A lone tryptophan sits in the last helix of FliS, a flagellar export chaperone from Bacillota, amid a largely helical, hydrophobic site edged with acidic residues. A 78-residue minibinder meets it with two helices and lays a third along the neighboring surface. Structures and effects on binding alike are computed from a model of the interface, not measured.

Target sequence: MDYRNVSNVYKQNQILNATPKKLVVMLYEGAIKNLKLAELSAAEKKIEQTSNALIKAQDIIQELMATLDFKNGGEVAESLNQLYDYFITELINANRSKDPESIKKIRIPLEELRDTWLEI

Starting binder: MSKISRKEEFRRLLKRRYRELKKEIAEKYDLSEKELREATATKVTYEIFGGEKAGEELFEAVVKNKDKFGLTDEEIAN

In silico complex, binder last:
Amino acid sequence: MDYRNVSNVYKQNQILNATPKKLVVMLYEGAIKNLKLAELSAAEKKIEQTSNALIKAQDIIQELMATLDFKNGGEVAESLNQLYDYFITELINANRSKDPESIKKIRIPLEELRDTWLEI
Amino acid sequence: MSKISRKEEFRRLLKRRYRELKKEIAEKYDLSEKELREATATKVTYEIFGGEKAGEELFEAVVKNKDKFGLTDEEIAN
């Protein structure tokens, strides 16, 4: 996308009504909401609900990770890839343990990461 | 070294790149402050997630995962 046309493309994409940053934030919000649900259901010992919510959050993070561009994104994309890989590993561990504290330890850093995007 | 340190590293790298692009764009184009900020955020996000094709992939990812967002209005407000 040519940079001088960014404002015009934004106006022409009115049907989408979302910038790429907003789309990234929406994906984070979806993952966070599922982690909140998983955290609650884990505390209530609802094993299947916990697993389903953790898998939904994991799927979203996998999508974000799969769309990274290392050629253009360089060290910023590489740094983010390492974080996503760590979150996926921890989601798998939390799904094994069903421990709500393990889920919280993923949710809080993910919320902080979402907030970083909102600052730009 | 903890993941908190890596999260802070990403934050610093993202903000540095944002500032670099903002300066470059402001020197090249006559934009309002709102347009400049939005254009800069758009450009840095496309750098990380791969240009115009990534915009379509991010949109498809949102649509594909729509049912994973399907929480109650009370849950959405959180």

Each step mutates the incumbent, the best design so far.

## Step 1: K3R, R16P, V44L

Binder K3 rests against target Y86 and P109, while R16 and V44 only graze the target. The set is predicted to be harmful and is dropped. R3 loses P109, and binder F10 loses target S79 and L83. Proline may distort helix 1, though its effect is not isolated.

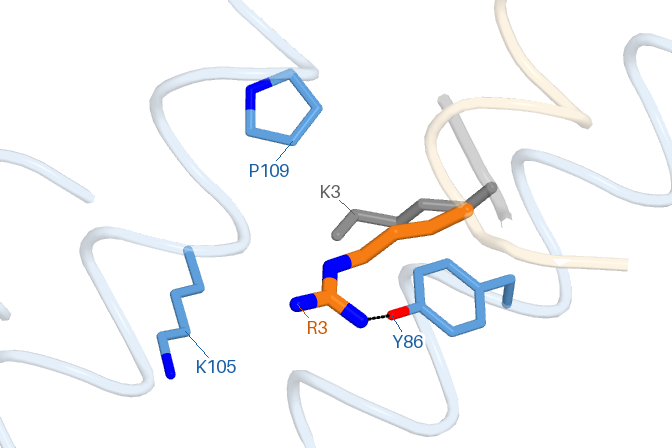
K3R beside target Y86 and P109, with the old side chain gray, the new orange and target residues blue. Throughout, dashed lines are the polar contacts of just the one model drawn; the discussion ignores those that don't recur across predictions.

## Step 2: R17V, F49Y, I76V

Binder F49, in helix 2, sits among target V24, L64, T67, L68, L80 and W117; R17 brushes target V76, and I76 has no steady partner. Predicted affinity is lower, so the start remains the incumbent. Y49 hydrogen-bonds to target Y84 but leaves L80, perhaps because a hydroxyl fits this greasy pocket poorly.

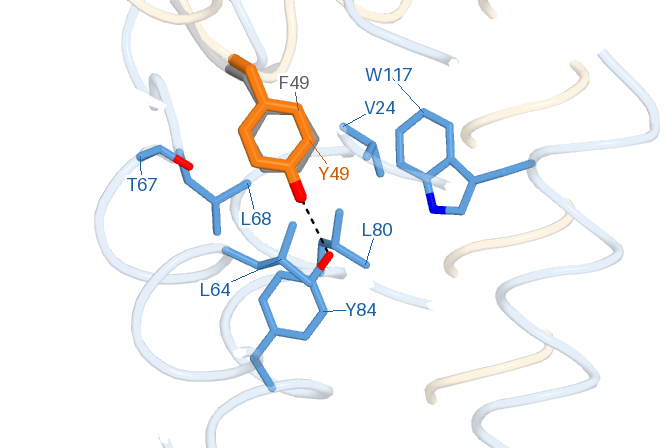
F49Y among target V24, L80, Y84 and W117.

## Step 3: K7I, R11K, N78Q

In helix 1, K7 touches target P109 and E112, and R11 meets target T116 and E119; terminal N78 is free. The mutations are predicted to be harmless, but are not kept. I7 adds target L83 while binder K11 takes over the E112 salt bridge, possibly an even trade.

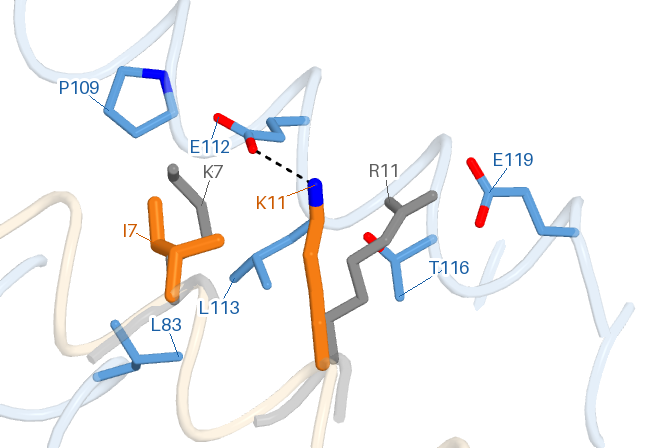
K7I and R11K near target L83, E112, T116 and E119.

## Step 4: K3I, E47H, E75Y

Binder K3 lies on target Y86 and P109, E47 pairs backbones with target G73, and binder E75 lacks a steady contact. This combination is computed to be favorable and becomes the incumbent. I3 adds target F87, H47 keeps the backbone bond, and Y75 stays unengaged. Isoleucine plausibly suits the aromatic patch better than lysine, but the three share the credit.

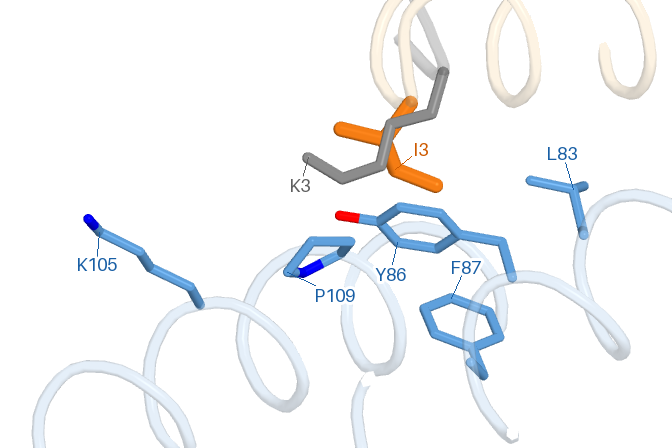
K3I against target Y86, F87 and P109.

## Step 5: F10V, L14M

From helix 1, F10 reaches target V76, S79, L80, L83, L113, T116 and W117, while L14 covers target V76 and I120. Predicted affinity is far lower, and the pair is discarded. V10 retains only S79, L80 and L83, and M14 moves to T116 and W117. Valine probably leaves the pocket underfilled.

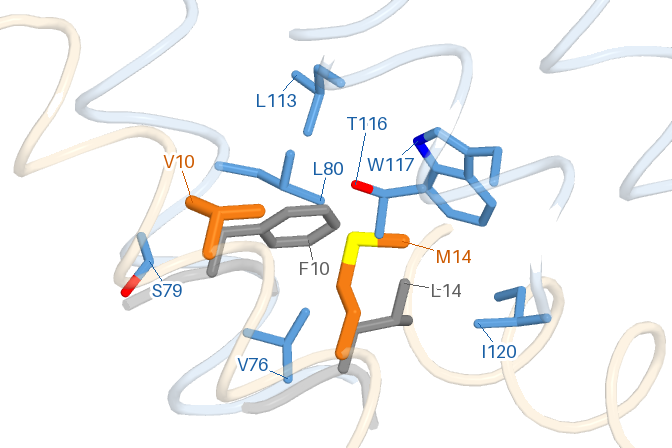
F10V and L14M among target V76, L80, W117 and I120.

## Step 6: R11K

Binder R11 leans on target T116 and forms a salt bridge with E119. The swap is computed to be neutral, and arginine stays. Lysine preserves both contacts, suggesting that either positive side chain serves.

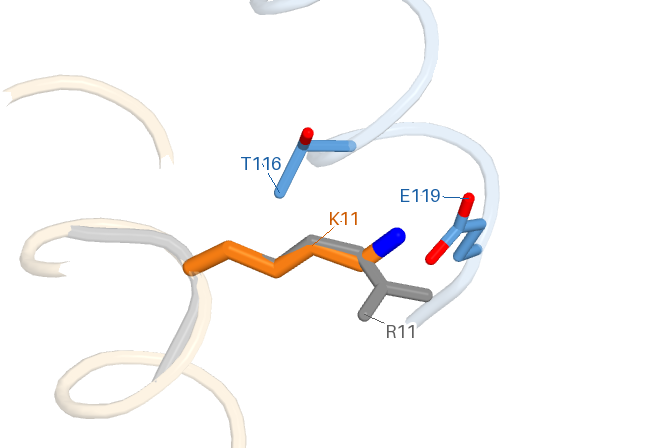
R11K beside target T116 and E119.

## Step 7: F49H, E57A, F69Y

Binder F49 fills its hydrophobic pocket; in helix 3, E57 skims target T67 and F69 contacts target M26, L27 and G30. The result is computed to be unfavorable, leaving the incumbent in place. H49 hydrogen-bonds to T67 but loses target L64, L80 and Y84. A57 settles on T67, and Y69 shifts toward target D59. Lost nonpolar packing at position 49 is a plausible, unisolated cause.

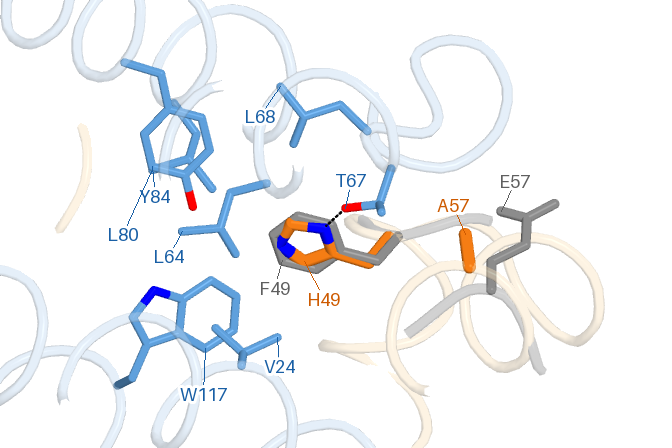
F49H and E57A near target L64, T67, L80 and W117.

## Step 8: F10Y

Binder F10 occupies the pocket lined by target L80, L113 and W117. Adding a hydroxyl is predicted to be very harmful, so phenylalanine stays. The tyrosine hydrogen-bonds to W117 and the L113 backbone but loses target V76 and S79. Those bonds apparently cannot repay the cost of burying a polar group in a snug space.

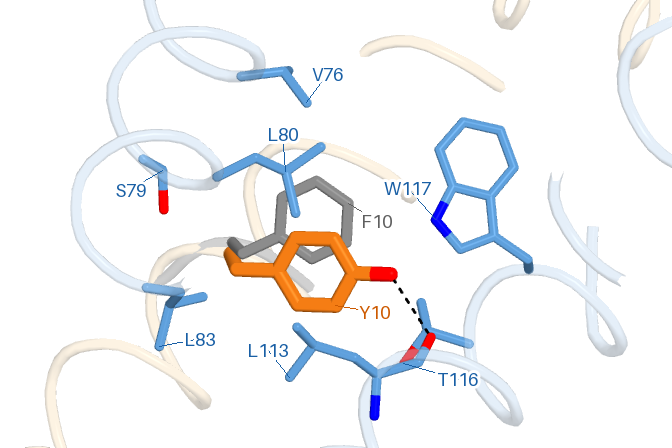
F10Y among target V76, S79, L113 and W117.

## Step 9: L58S

L58, in binder helix 3, covers target P20, L23 and V24. Predicted affinity is about the same, and the incumbent holds. The pose shifts, leaving serine in faint contact with target E63 and T67. The contacts do not explain why losing leucine costs so little.

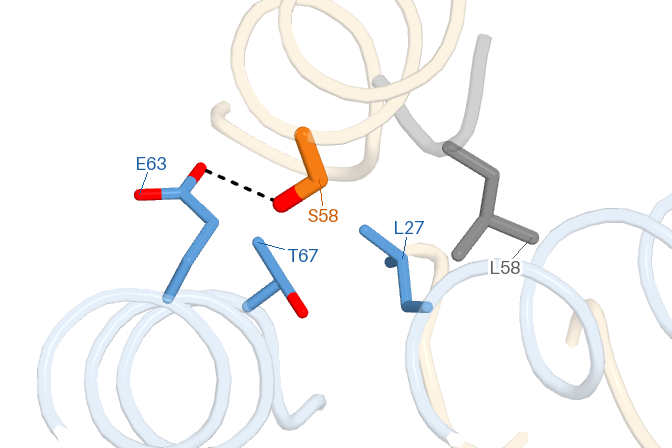
L58S near target L27, E63 and T67, with the old binder laid onto the new pose.

## Step 10: G55M

Binder G55, also in helix 3, hardly reaches target L23. Methionine is predicted to be helpful and is carried forward. It lies against target P20, the pose shifts, and binder L58 trades target L23 for L27 and E63. Added hydrophobic contact, or a steadier helix without glycine, may be responsible.

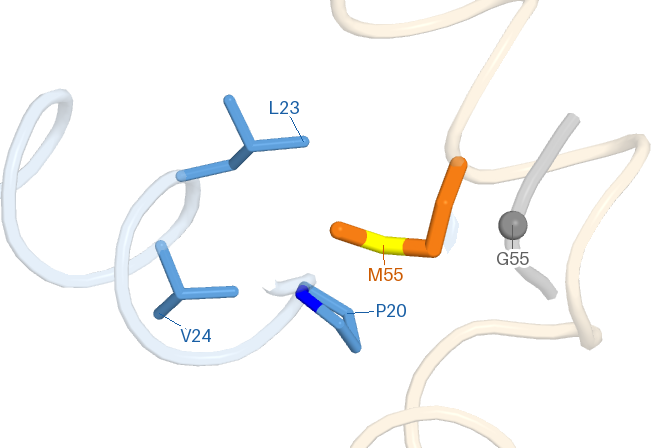
G55M beside target P20, L23 and V24.

## Step 11: R17M, I25V, K53E

Binder R17 touches target V76 and hydrogen-bonds to the N72 backbone; I25 and K53 have no lasting contacts. The trio is predicted to be harmless and is not adopted. M17 rests on target G73 and V76, so packing may offset the lost bond.

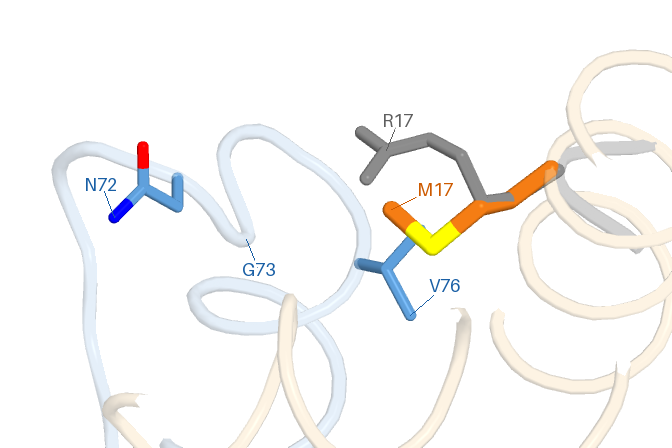
R17M near target N72, G73 and V76.

## Step 12: H47E

Binder H47 shares a backbone hydrogen bond with target G73. Restoring glutamate leaves predicted affinity essentially unchanged, and histidine remains. The bond persists, presumably because it needs no particular side chain.

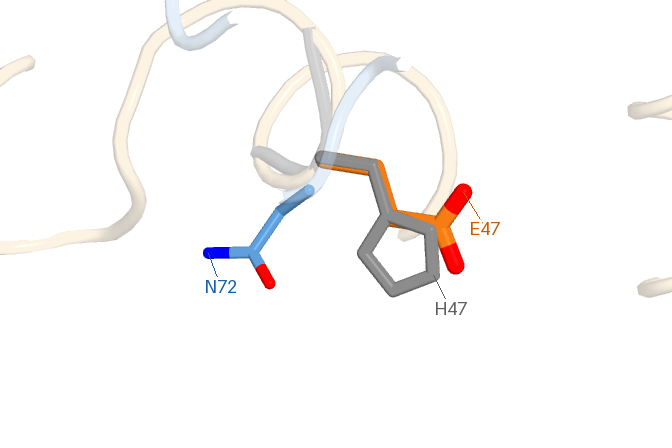
H47E beside target N72.

## Step 13: A61R, Y75E

A61, in binder helix 3, grazes target E63, and Y75, in helix 4, brushes target M26 and K33. Predicted affinity is higher, and both mutations join the incumbent. R61 forms a salt bridge with E63 and hydrogen-bonds to target T67, while the restored binder E75 pairs with K33. Binder E56 also gains a salt bridge to target K11. Charge matching likely helps, though neither mutation is tested alone.

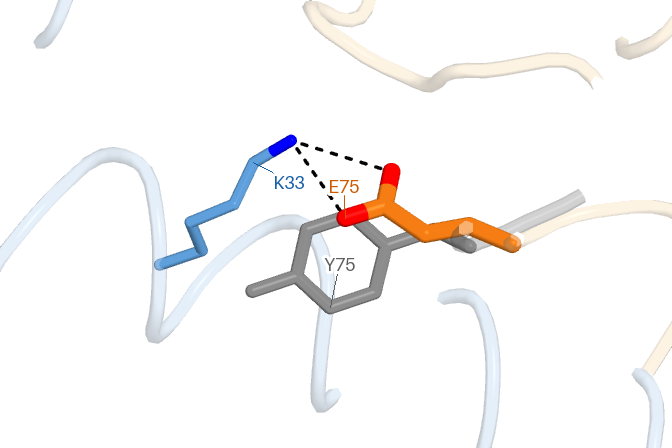
Y75E beside target K33.

## Step 14: K7T, E60F, I76M

Binder K7 contacts target P109 and E112, E60 skims target S7, and I76 lies on target Y10. The set is computed to be neutral and is left behind. T7 meets target L113, M76 moves to target M26, and F60 finds no steady partner. New packing may balance what is lost.

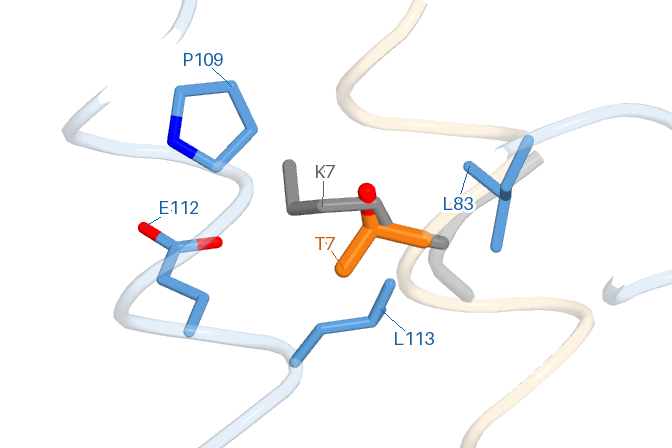
K7T near target P109, E112 and L113.

## Step 15: F10R, I76R

Binder F10 sits in the pocket beside target W117, and I76 touches target Y10. The two arginines are computed to be strongly unfavorable and are rejected. The model cannot place this binder reliably, so no new contacts can be read. A charge in the hydrophobic pocket is the likeliest cause.

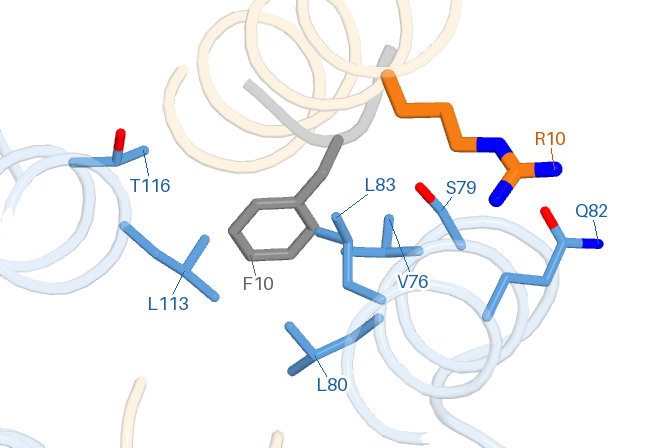
F10R near target L80, L83 and L113, with the variant laid onto the earlier design's pose.

## Step 16: I3Y, I48M

Binder I3 covers target Y86, F87 and P109; I48 touches target V76 and W117 and pairs backbones with D69. These mutations are predicted to be harmless, without displacing the incumbent. Y3 adds target L83, and M48 adds target A77 and L80. Binder F49 loses L80, so packing may simply be redistributed.

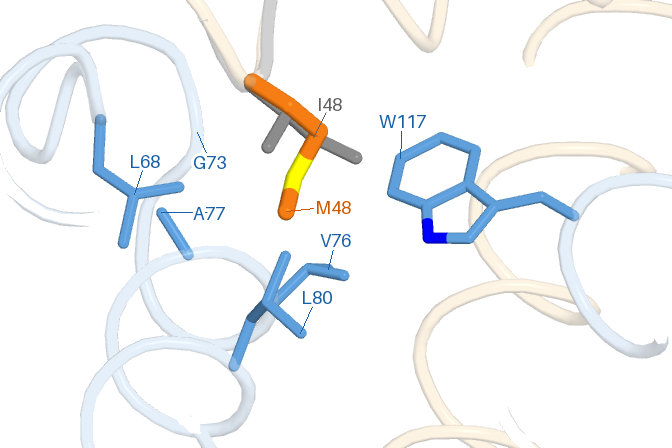
I48M among target V76, A77, L80 and W117.

## Step 17: F10R, D73P

Binder F10 spans its pocket from target V76 to W117, and D73, in helix 4, hydrogen-bonds to target Y10. Predicted affinity is much lower, and neither mutation is kept. R10 holds only target L83, and P73 loses the hydrogen bond. Arginine seems unable to replace the buried ring, and proline may add to the damage.

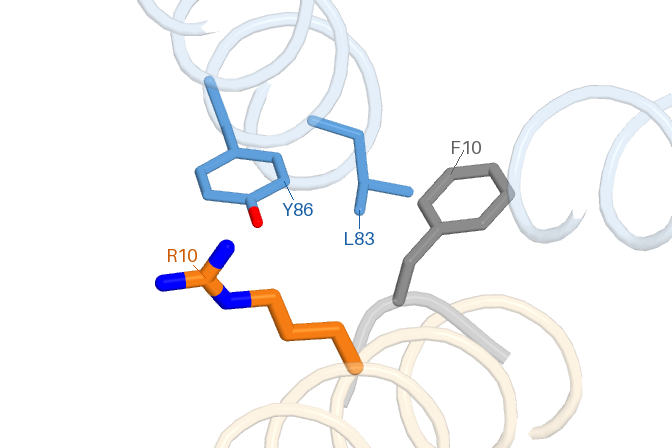
F10R near target L83 and Y86, with the old binder laid onto the new pose.

## Step 18: K7I

Binder K7 rests on target P109 and forms a salt bridge with E112. Isoleucine is computed to be neutral, so lysine stays. I7 still touches both and adds target L83 and L113, probably exchanging charge pairing for comparable hydrophobic contact.

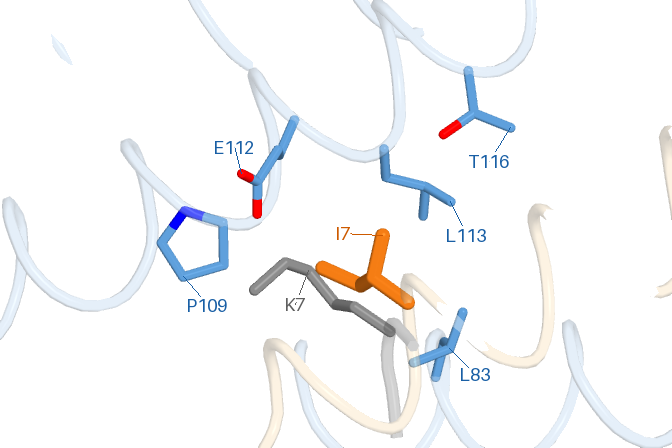
K7I among target L83, P109, E112 and L113.

## The final design

The best design is the incumbent from step 13, with far higher predicted affinity than the start. It carries K3I, E47H, G55M and A61R, with position 75 back at glutamate.

Final sequence: MSIISRKEEFRRLLKRRYRELKKEIAEKYDLSEKELREATATKVTYHIFGGEKAMEELFERVVKNKDKFGLTDEEIAN

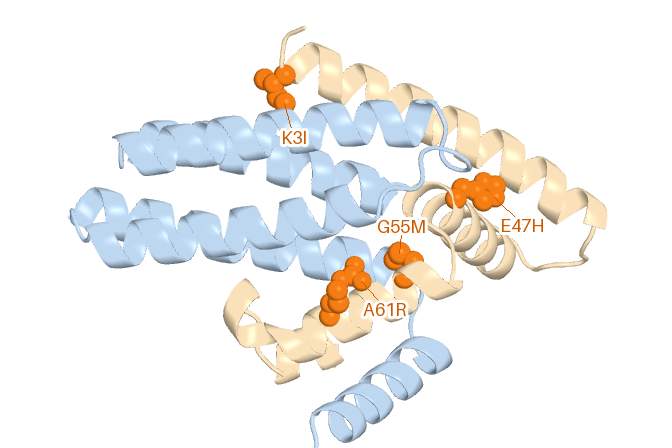
The final complex, with the target pale blue, the binder pale orange and side chains that differ from the start as orange spheres.

## What FliS wants from a binder

The predictions favor phenylalanines at binder positions 10 and 49, both reaching target W117. Position 10 looks strictest: tyrosine alone is predicted to be very harmful, as are combinations containing valine or arginine there. Tyrosine and histidine at 49 also look unfavorable, although both come with other mutations.

Around this core, the predictions favor a hydrophobic residue at binder position 3 for target Y86 and F87, methionine at 55 for target P20, and arginine at 61 together with glutamate at 75, facing target E63 and K33. Binder positions 7, 11, 47 and 58 tolerate the replacements tried. The main things to avoid are shrinking either phenylalanine or making it polar and, more tentatively, placing proline in the helices.